# Side-chain swaps in a nanobody against sarcosine oxidase subunit gamma

The target, sarcosine oxidase subunit gamma from *Acuticoccus sediminis*: MDEPVKTMSTTVEALPARARFSLRATEADAAAAGEALAVPLGATIGEIAVAGDRRSLRLGPDEWVVVAPLEDAAPMAGAFAASGIAGSLVEISNREVSFAVSGPAAEDLLAHGCPRDLSRMAPGRGARTVFDGLSVVLWHVEDGFEVDVWRSYAPFLEALLTAAQRELAVTV

The starting nanobody: QVQLVETGGGLVQPGGSLRLSCTASGFTFSDYIMTWYRQAPGKQRELVAVIDPEGGMTNYTDSVRGRFTISRDNTKNMVYLQMNSLKPEDTAVYYCNVWRSDSWGQGTQVTVSS

Predicted complex (target, then binder):
């Protein structure tokens, strides 16, 4: 019975299922891994890189998360396995749920629960962080933000985002 | 068509226990996150507990953590809520649901009277 939650200044919406991978690879192998997965791997921690419907976010010195259409999961796993690259690609598609937070006050909504200085996270950046004590991965995309969370936390994250949305009544 | 039937509510004294049950049908139960909500008169429905499809991961709202336990039996299409150390503020109608479903059962009344 849930509709996307809307206010005058923000929208919170659960996104459909997508393919997701945790990638571990060395810096030296990153270009080859990106080629095998048909998506660039960013060189800077926090960088989002995009090719078509696929994208990556670098979370650490040897760690990226990769997101793609759900039907791409098997071909991507196969291509990575065939590449012979030392490293690991672990599919996590069914372990996480993503929420889109968009609209003019999306940054203000997320600042309600996120301790990270979001003004330093321009579009094209992302990070592992928290929202009201829940561990999340945050993506700053062109139209706002996406927030990834473990599946068992997803109903609680939705409730927290919705509560923050209500508390953001327009005030000056 | 999703159907959910809650049972096990009743009147109990503070400090007492109840076990709620939810029978689910009309969908592949083992594929979905299951939830318990509660709604006190004049209040918004609030999420109480969550359990993942395999039953290995659970979460709770802070006011019930340590007192309530959600569980599921995927062979019987059942979800449960064991409620211990009940307080008057736990008085509400309790509903189970499939997360993000718009189908609701009748709920089961829990009244904790002091």
């Amino acid at each position: 019975m849930d509709e996307p939650v809307k206010t005058m200044s923000t929208t919170v919406e659960a996104l459909p299922a997508r393919a997701r991978f945790s990638l571990r690879a060395t810096e030296a192998d990153a270009a080859a891994a990106g080629e095998a997965l048909a998506v660039p791997l960013g060189a800077t921690i926090g960088e989002i890189a995009v090719a078509g419907d696929r994208r990556s976010l670098r979370l650490g010195p040897d760690e990226w998360v990769v997101v793609a259409p759900l039907e791409d999961a098997a071909p991507m796993a196969g291509a990575f396995a065939a590449s012979g690259i030392a490293g690991s690609l672990v599919e996590i598609s069914n372990r996480e749920v993503s929420f889109a937070v968009s609209g003019p006050a999306a940054e203000d909504l997320l600042a309600h629960g996120c301790p990270r200085d979001l003004s330093r996270m321009a579009p094209g950046r992302g990070a592992r962080t928290v929202f009201d004590g829940l561990s999340v991965v945050l993506w700053h995309v062109e139209d706002g933000f996406e927030v990834d969370v473990w599946r068992s936390y997803a109903p609680f994250l939705e409730a927290l985002l919705t509560a923050a949305q209500r508390e953001l009544a327009v005030t000056v | 068509q999703v159907q959910l039937v809650e049972t096990g509510g009743g009147l109990v004294q503070p400090g007492g226990s109840l076990r709620l049950s939810c029978t689910a049908s009309g969908f592949t139960f083992s594929d979905y996150i299951m939830t318990w909500y509660r709604q006190a008169p004049g209040k918004q429905r609030e999420l109480v507990a969550v359990i993942d499809p395999e039953g290995g991961m659970t979460n709770y709202t802070d006011s019930v953590r340590g007192r309530f336990t959600i569980s599921r039996d995927n062979t019987k299409n059942m979800v449960y809520l064991q409620m211990n150390s009940l307080k008057p503020e736990d008085t509400a109608v309790y509903y189970c649901n499939v997360w993000r479903s718009d189908s609701w059962g009748q709920g089961t009344q829990v009244t904790v009277s002091s």

The site centers on a helical stretch of the target, Arg151 to Glu158, whose charged ends flank Ser152, Tyr153, Ala154, Pro155 and Phe156. Nearby strands contribute Val97, Phe99 and Trp150. Both chains are numbered sequentially, without an antibody numbering scheme.

Every structure and outcome here is computed, and nothing is measured. Each round modifies the running best, initially the starting nanobody.

## Round 1: p.Ile33Leu and p.Arg100Glu

What happens with leucine in CDR1 and a charge reversal in CDR3?

Result: The pair is predicted to be harmful and is dropped. Originally, Ile33 rests against target Arg151, and Arg100 forms a salt bridge with target Glu158. The variant has no reliable placement. Repulsion between the glutamates is plausible, but neither swap is tested alone.

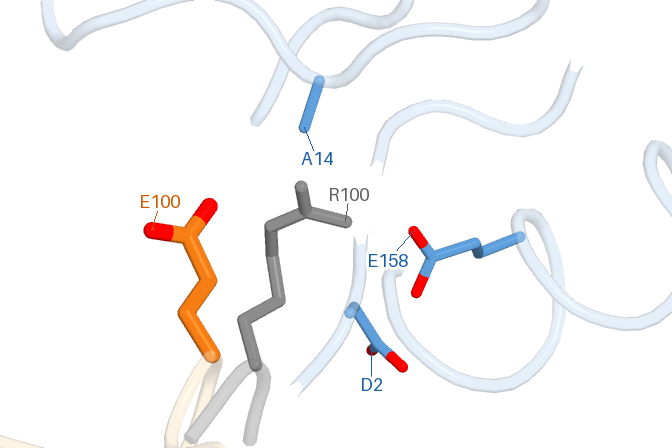
p.Arg100Glu overlaid on the earlier pose, with the old side chain gray, the new one orange, and target Asp2, Ala14 and Glu158 blue. Each close-up shows one of several predicted models, with close polar atoms joined by dashes; the discussion ignores those that don't recur across predictions.

## Round 2: p.Ile33Trp

How does a large aromatic fare in CDR1?

Result: It ranks lower, so the starting design stays. Isoleucine lies against target Arg151, whereas tryptophan leaves the binding mode uncertain. Its double ring may be too bulky here.

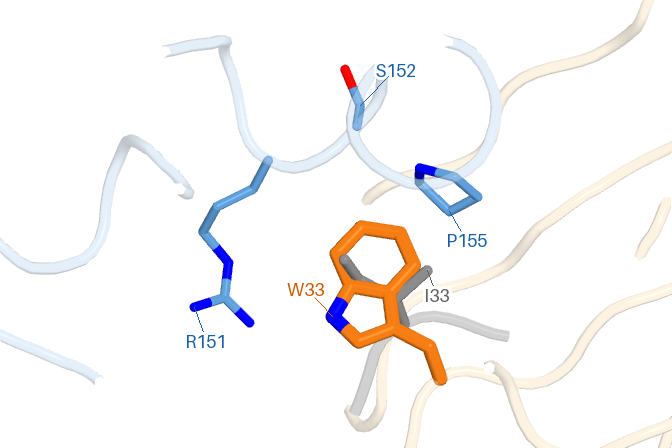
p.Ile33Trp with target Arg151, Ser152 and Pro155.

## Round 3: p.Tyr32Glu and p.Gly55Asp

What does adding an acid to both CDR1 and CDR2 do?

Result: The pair is computed to be favorable and joins the running best. Neither position contacts the target consistently, before or after. Binder Asn59 gains a hydrogen bond to target Ser152, but the contacts do not directly explain either swap's role.

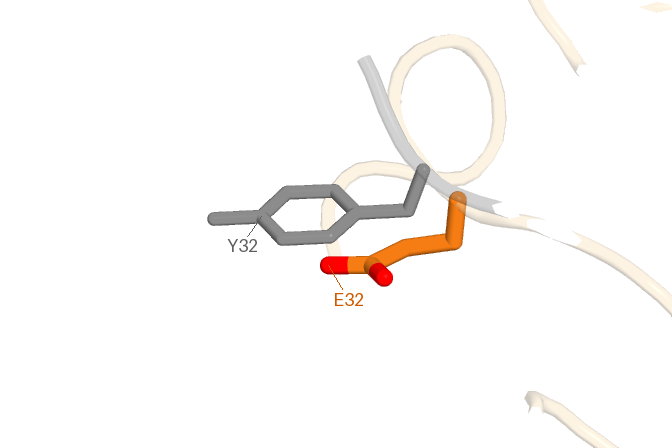
p.Tyr32Glu, with no target residue near enough to draw.

## Round 4: p.Met57Phe and p.Asn59Asp

Does CDR2 suit an aromatic ring and another acid?

Result: This variant is expected to be a much weaker binder and is set aside. In the running best, Met57 grazes target Ser152, while Asn59 hydrogen-bonds to that serine and leans on target Tyr153 and Phe156. No convincing arrangement emerges afterward. A charge beside those rings could be costly, though the new phenylalanine may also contribute.

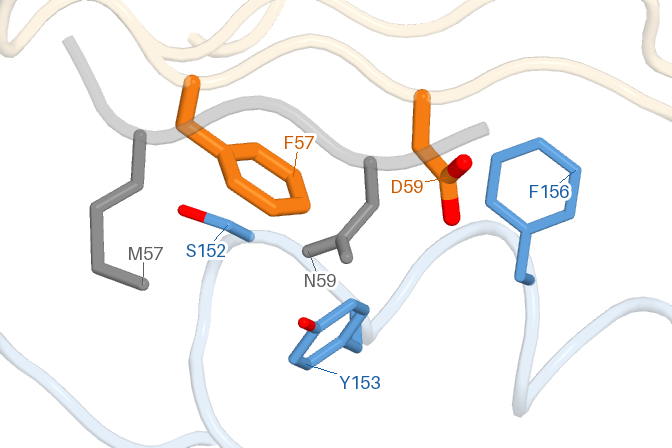
p.Asn59Asp and p.Met57Phe with target Ser152, Tyr153 and Phe156.

## Round 5: p.Trp99Met

Can methionine stand in for the CDR3 tryptophan?

Result: The swap is predicted to weaken binding greatly, so tryptophan stays. Binder Trp99 touches target Val97, Phe99, Ala154, Pro155 and Glu158, and hydrogen-bonds to the last. With methionine, the complex cannot be modelled confidently, perhaps because it offers neither a broad ring nor a side-chain hydrogen-bond donor.

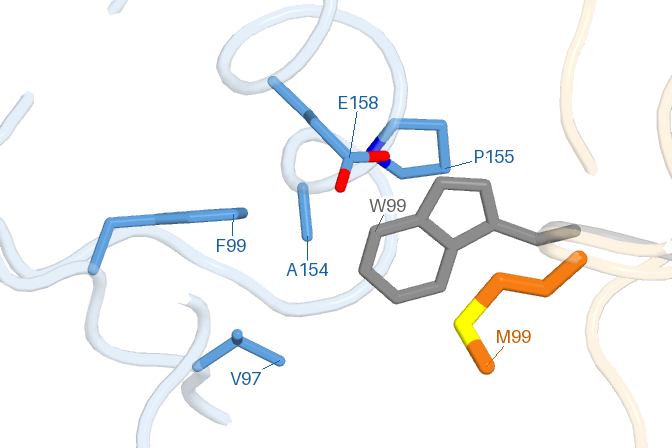
p.Trp99Met on the earlier pose, with target Val97, Phe99, Ala154, Pro155 and Glu158.

## Round 6: p.Asp52Trp and p.Asn59Val

What if two polar CDR2 residues turn hydrophobic?

Result: The design ranks far lower and is discarded. Beforehand, Asp52 just brushes target Arg151 and Ser152, and Asn59 meets target Ser152, Tyr153 and Phe156. The variant has no dependable pose, so its contacts cannot tell us which swap is responsible.

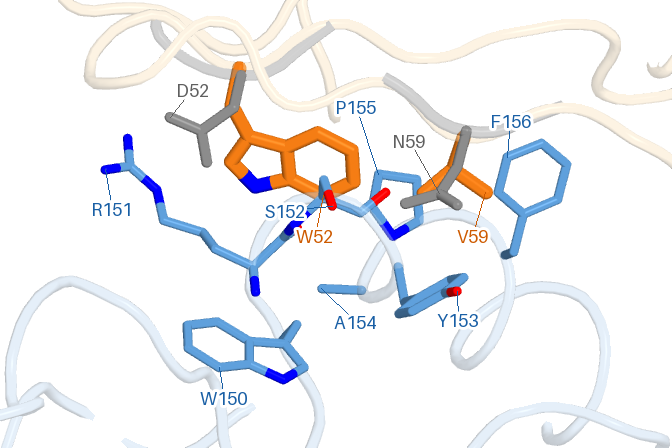
p.Asp52Trp and p.Asn59Val on the earlier pose, with target Trp150 through Phe156.

## Round 7: p.Val50Tyr and p.Trp99Leu

How does a larger residue in CDR2 combine with a smaller one in CDR3?

Result: The combination is computed to be strongly unfavorable and is not kept. It replaces Val50, which sits against target Pro155 and Phe156, along with the widely connected Trp99. The new placement is unresolved. Losing tryptophan could suffice, as in round 5, leaving tyrosine's effect unknown.

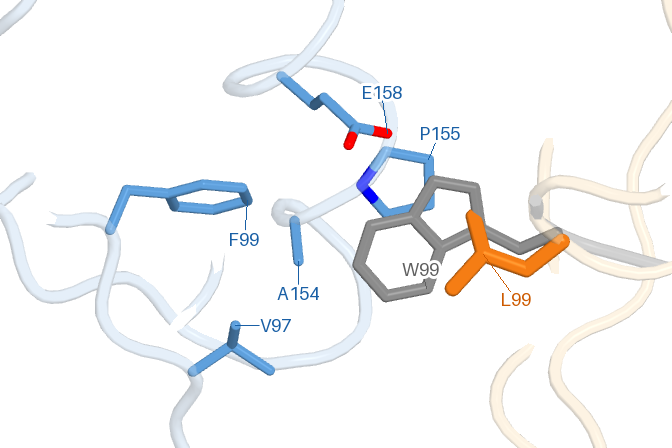
p.Trp99Leu on the earlier pose, with target Val97, Phe99, Ala154, Pro155 and Glu158.

## Round 8: p.Asn59Val

What does the CDR2 valine do alone?

Result: It is predicted to strengthen binding and is carried forward. Val59 gives up the hydrogen bond but nestles against target Ser152, Tyr153 and Phe156. Binder Met57 now reaches target Tyr153, and framework Thr61 reaches target Phe156. A nonpolar side chain seems to suit this aromatic patch. Round 6 differs only by p.Asp52Trp, which implicates that swap in the earlier drop.

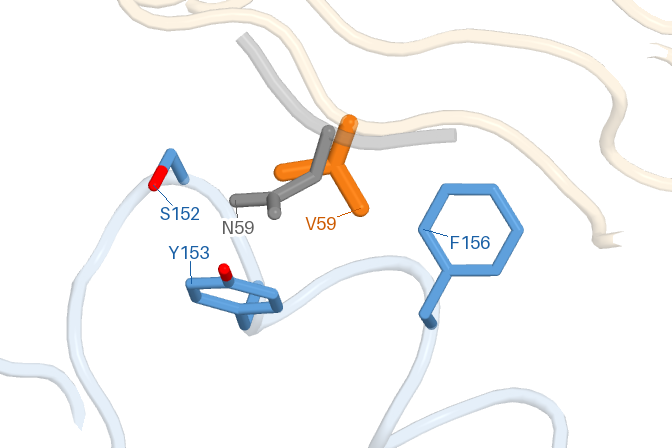
p.Asn59Val with target Ser152, Tyr153 and Phe156.

## Round 9: p.Thr35Ile

Does a more hydrophobic CDR1 residue matter?

Result: The swap is predicted to be harmless, with no clear gain, and the running best stands. Thr35 only skims target Pro155. Isoleucine makes fuller contact, but that apparently adds little.

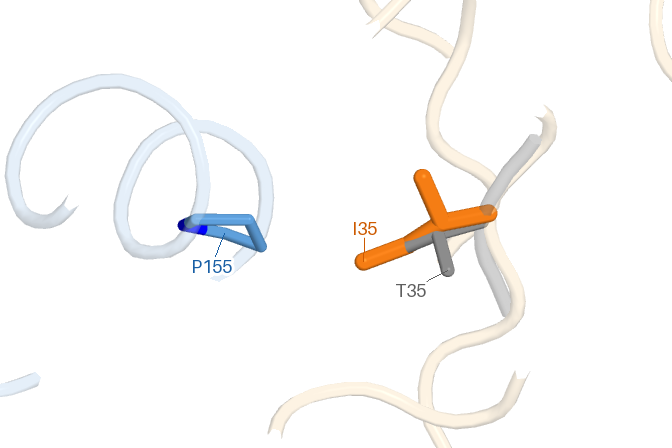
p.Thr35Ile with target Pro155.

## Round 10: p.Arg100Tyr

What comes of trading a CDR3 charge for a ring?

Result: A much weaker binder is expected, so arginine stays. Arg100 only lightly touches target Ala14 and Glu158 in the running best, and tyrosine finds no lasting contact. Binder Trp99 also loses its packing and hydrogen bond with target Glu158, and Thr61 leaves target Phe156. The positive charge may help align the surrounding interface.

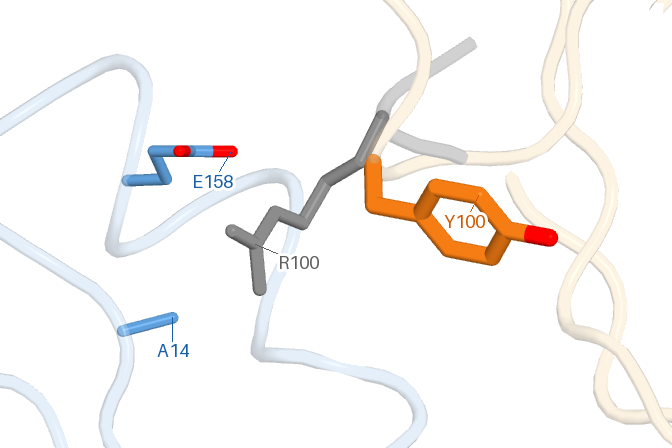
p.Arg100Tyr with target Ala14 and Glu158.

## Round 11: p.Thr35Ile and p.Asp55Leu

How does the CDR1 isoleucine fare alongside a CDR2 leucine?

Result: The design ranks about the same, and neither swap is adopted. Ile35 again presses on target Pro155. Asp55 by now forms a salt bridge with target Arg95, which leucine merely grazes, and binder Met57 loses target Tyr153. These contacts appear dispensable, or their changes offset each other.

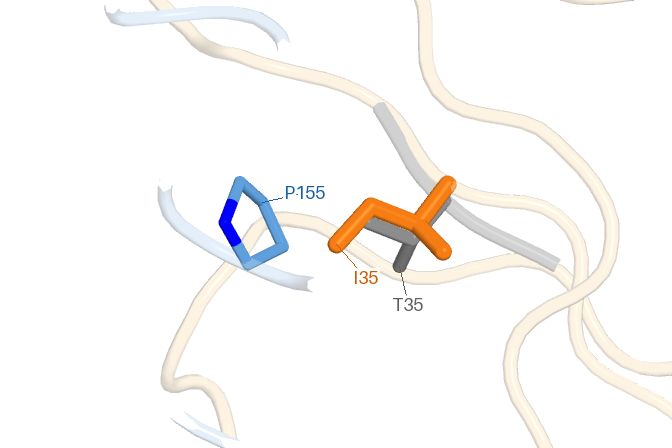
p.Thr35Ile beside target Pro155.

## Round 12: p.Val59Asp

What happens when aspartate replaces the CDR2 valine?

Result: The swap is predicted to be very harmful, and valine remains. Of valine's three target partners, Asp59 keeps only Phe156. Binder Met57 and Thr61 lose target Ser152 and Phe156 respectively, while binder Gln44 and Asp52 pick up target Arg166 and Ser152. The likely cost is partly burying a charge against aromatic rings, consistent with round 4.

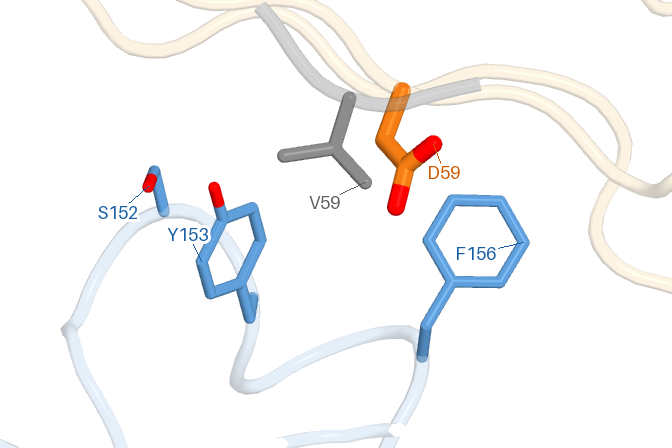
p.Val59Asp with target Ser152, Tyr153 and Phe156.

## Round 13: p.Trp99Thr

How does a small polar residue do in CDR3?

Result: It ranks far lower and is rejected. Tryptophan's contacts, spanning target Val97 to Glu158, give way to an uncertain pose. Threonine can donate a hydrogen bond but is probably too short to cover this surface.

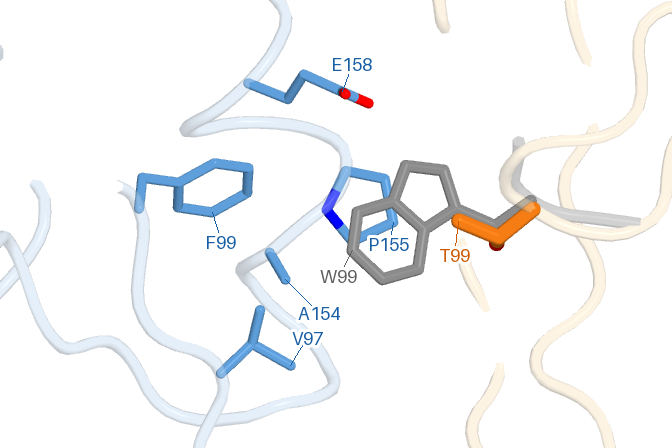
p.Trp99Thr on the earlier pose, with target Val97, Phe99, Ala154, Pro155 and Glu158.

## Round 14: p.Glu54Arg and p.Met57Pro

What do a charge reversal and a proline bring to CDR2?

Result: Together they are predicted to be helpful, and both enter the running best. Pro57 retains methionine's contacts with target Ser152 and Tyr153, adding target Trp150 and a backbone hydrogen bond to Ser152. Glu54's salt bridge with target Arg151 becomes a contact between like-charged arginines, while binder Asp52 settles against Arg151. Proline may stiffen the loop in a useful shape, but the two swaps' effects cannot be separated.

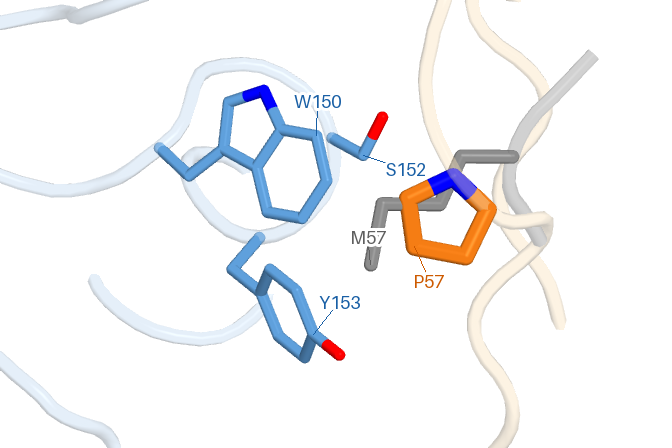
p.Met57Pro with target Trp150, Ser152 and Tyr153.

## Round 15: p.Asp52Arg

How does another acid-to-arginine swap in CDR2 turn out?

Result: It is computed to be highly unfavorable and is left out. Asp52 lies against target Arg151 and forms a salt bridge with it, whereas the variant has no trustworthy placement. Another positive charge near target Arg151 and binder Arg54 probably causes repulsion.

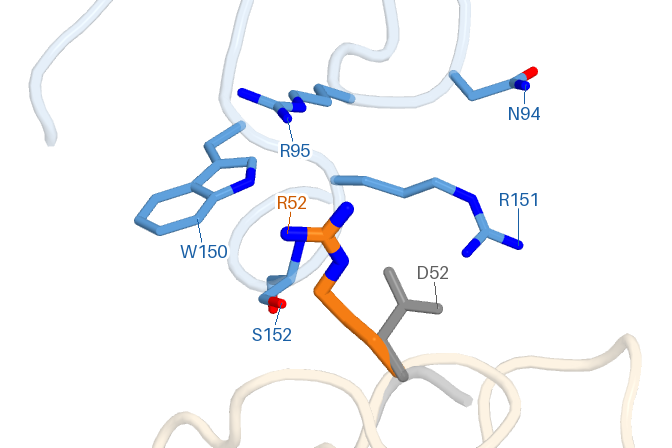
p.Asp52Arg on the earlier pose, with target Asn94, Arg95, Trp150, Arg151 and Ser152.

## The final design

The overall best comes from round 14 and carries p.Tyr32Glu, p.Glu54Arg, p.Gly55Asp, p.Met57Pro and p.Asn59Val. It ranks far higher than the start, with moderate confidence in its predicted interface.

Its sequence: QVQLVETGGGLVQPGGSLRLSCTASGFTFSDEIMTWYRQAPGKQRELVAVIDPRDGPTVYTDSVRGRFTISRDNTKNMVYLQMNSLKPEDTAVYYCNVWRSDSWGQGTQVTVSS

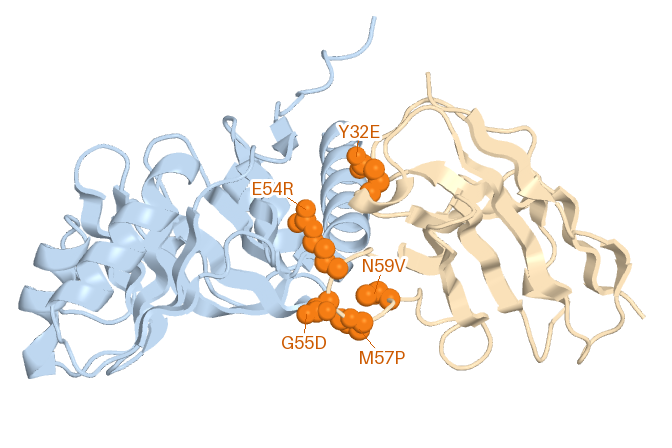
The final complex, with the target pale blue, the binder pale orange and side chains that differ from the start as orange spheres.

## What this target wants

In CDR3, the predictions favor tryptophan at binder position 99, covering the target's helix and neighboring strand, and arginine at 100, near target Glu158. In CDR2, they favor a compact nonpolar residue at 59, against target Tyr153 and Phe156, and an acid at 52, facing target Arg151.

Binder Pro57 with Arg54, and Glu32 with Asp55, are favored as pairs. Binder Ile33 lies against target Arg151, while Thr35, Leu47, Val50 and Thr61 surround target Pro155 and Phe156. Extra packing at 35 brings no predicted gain.

The predictions argue against shrinking binder Trp99, replacing Arg100 with tyrosine, putting aspartate at 59, tryptophan or arginine at 52, or tryptophan at 33.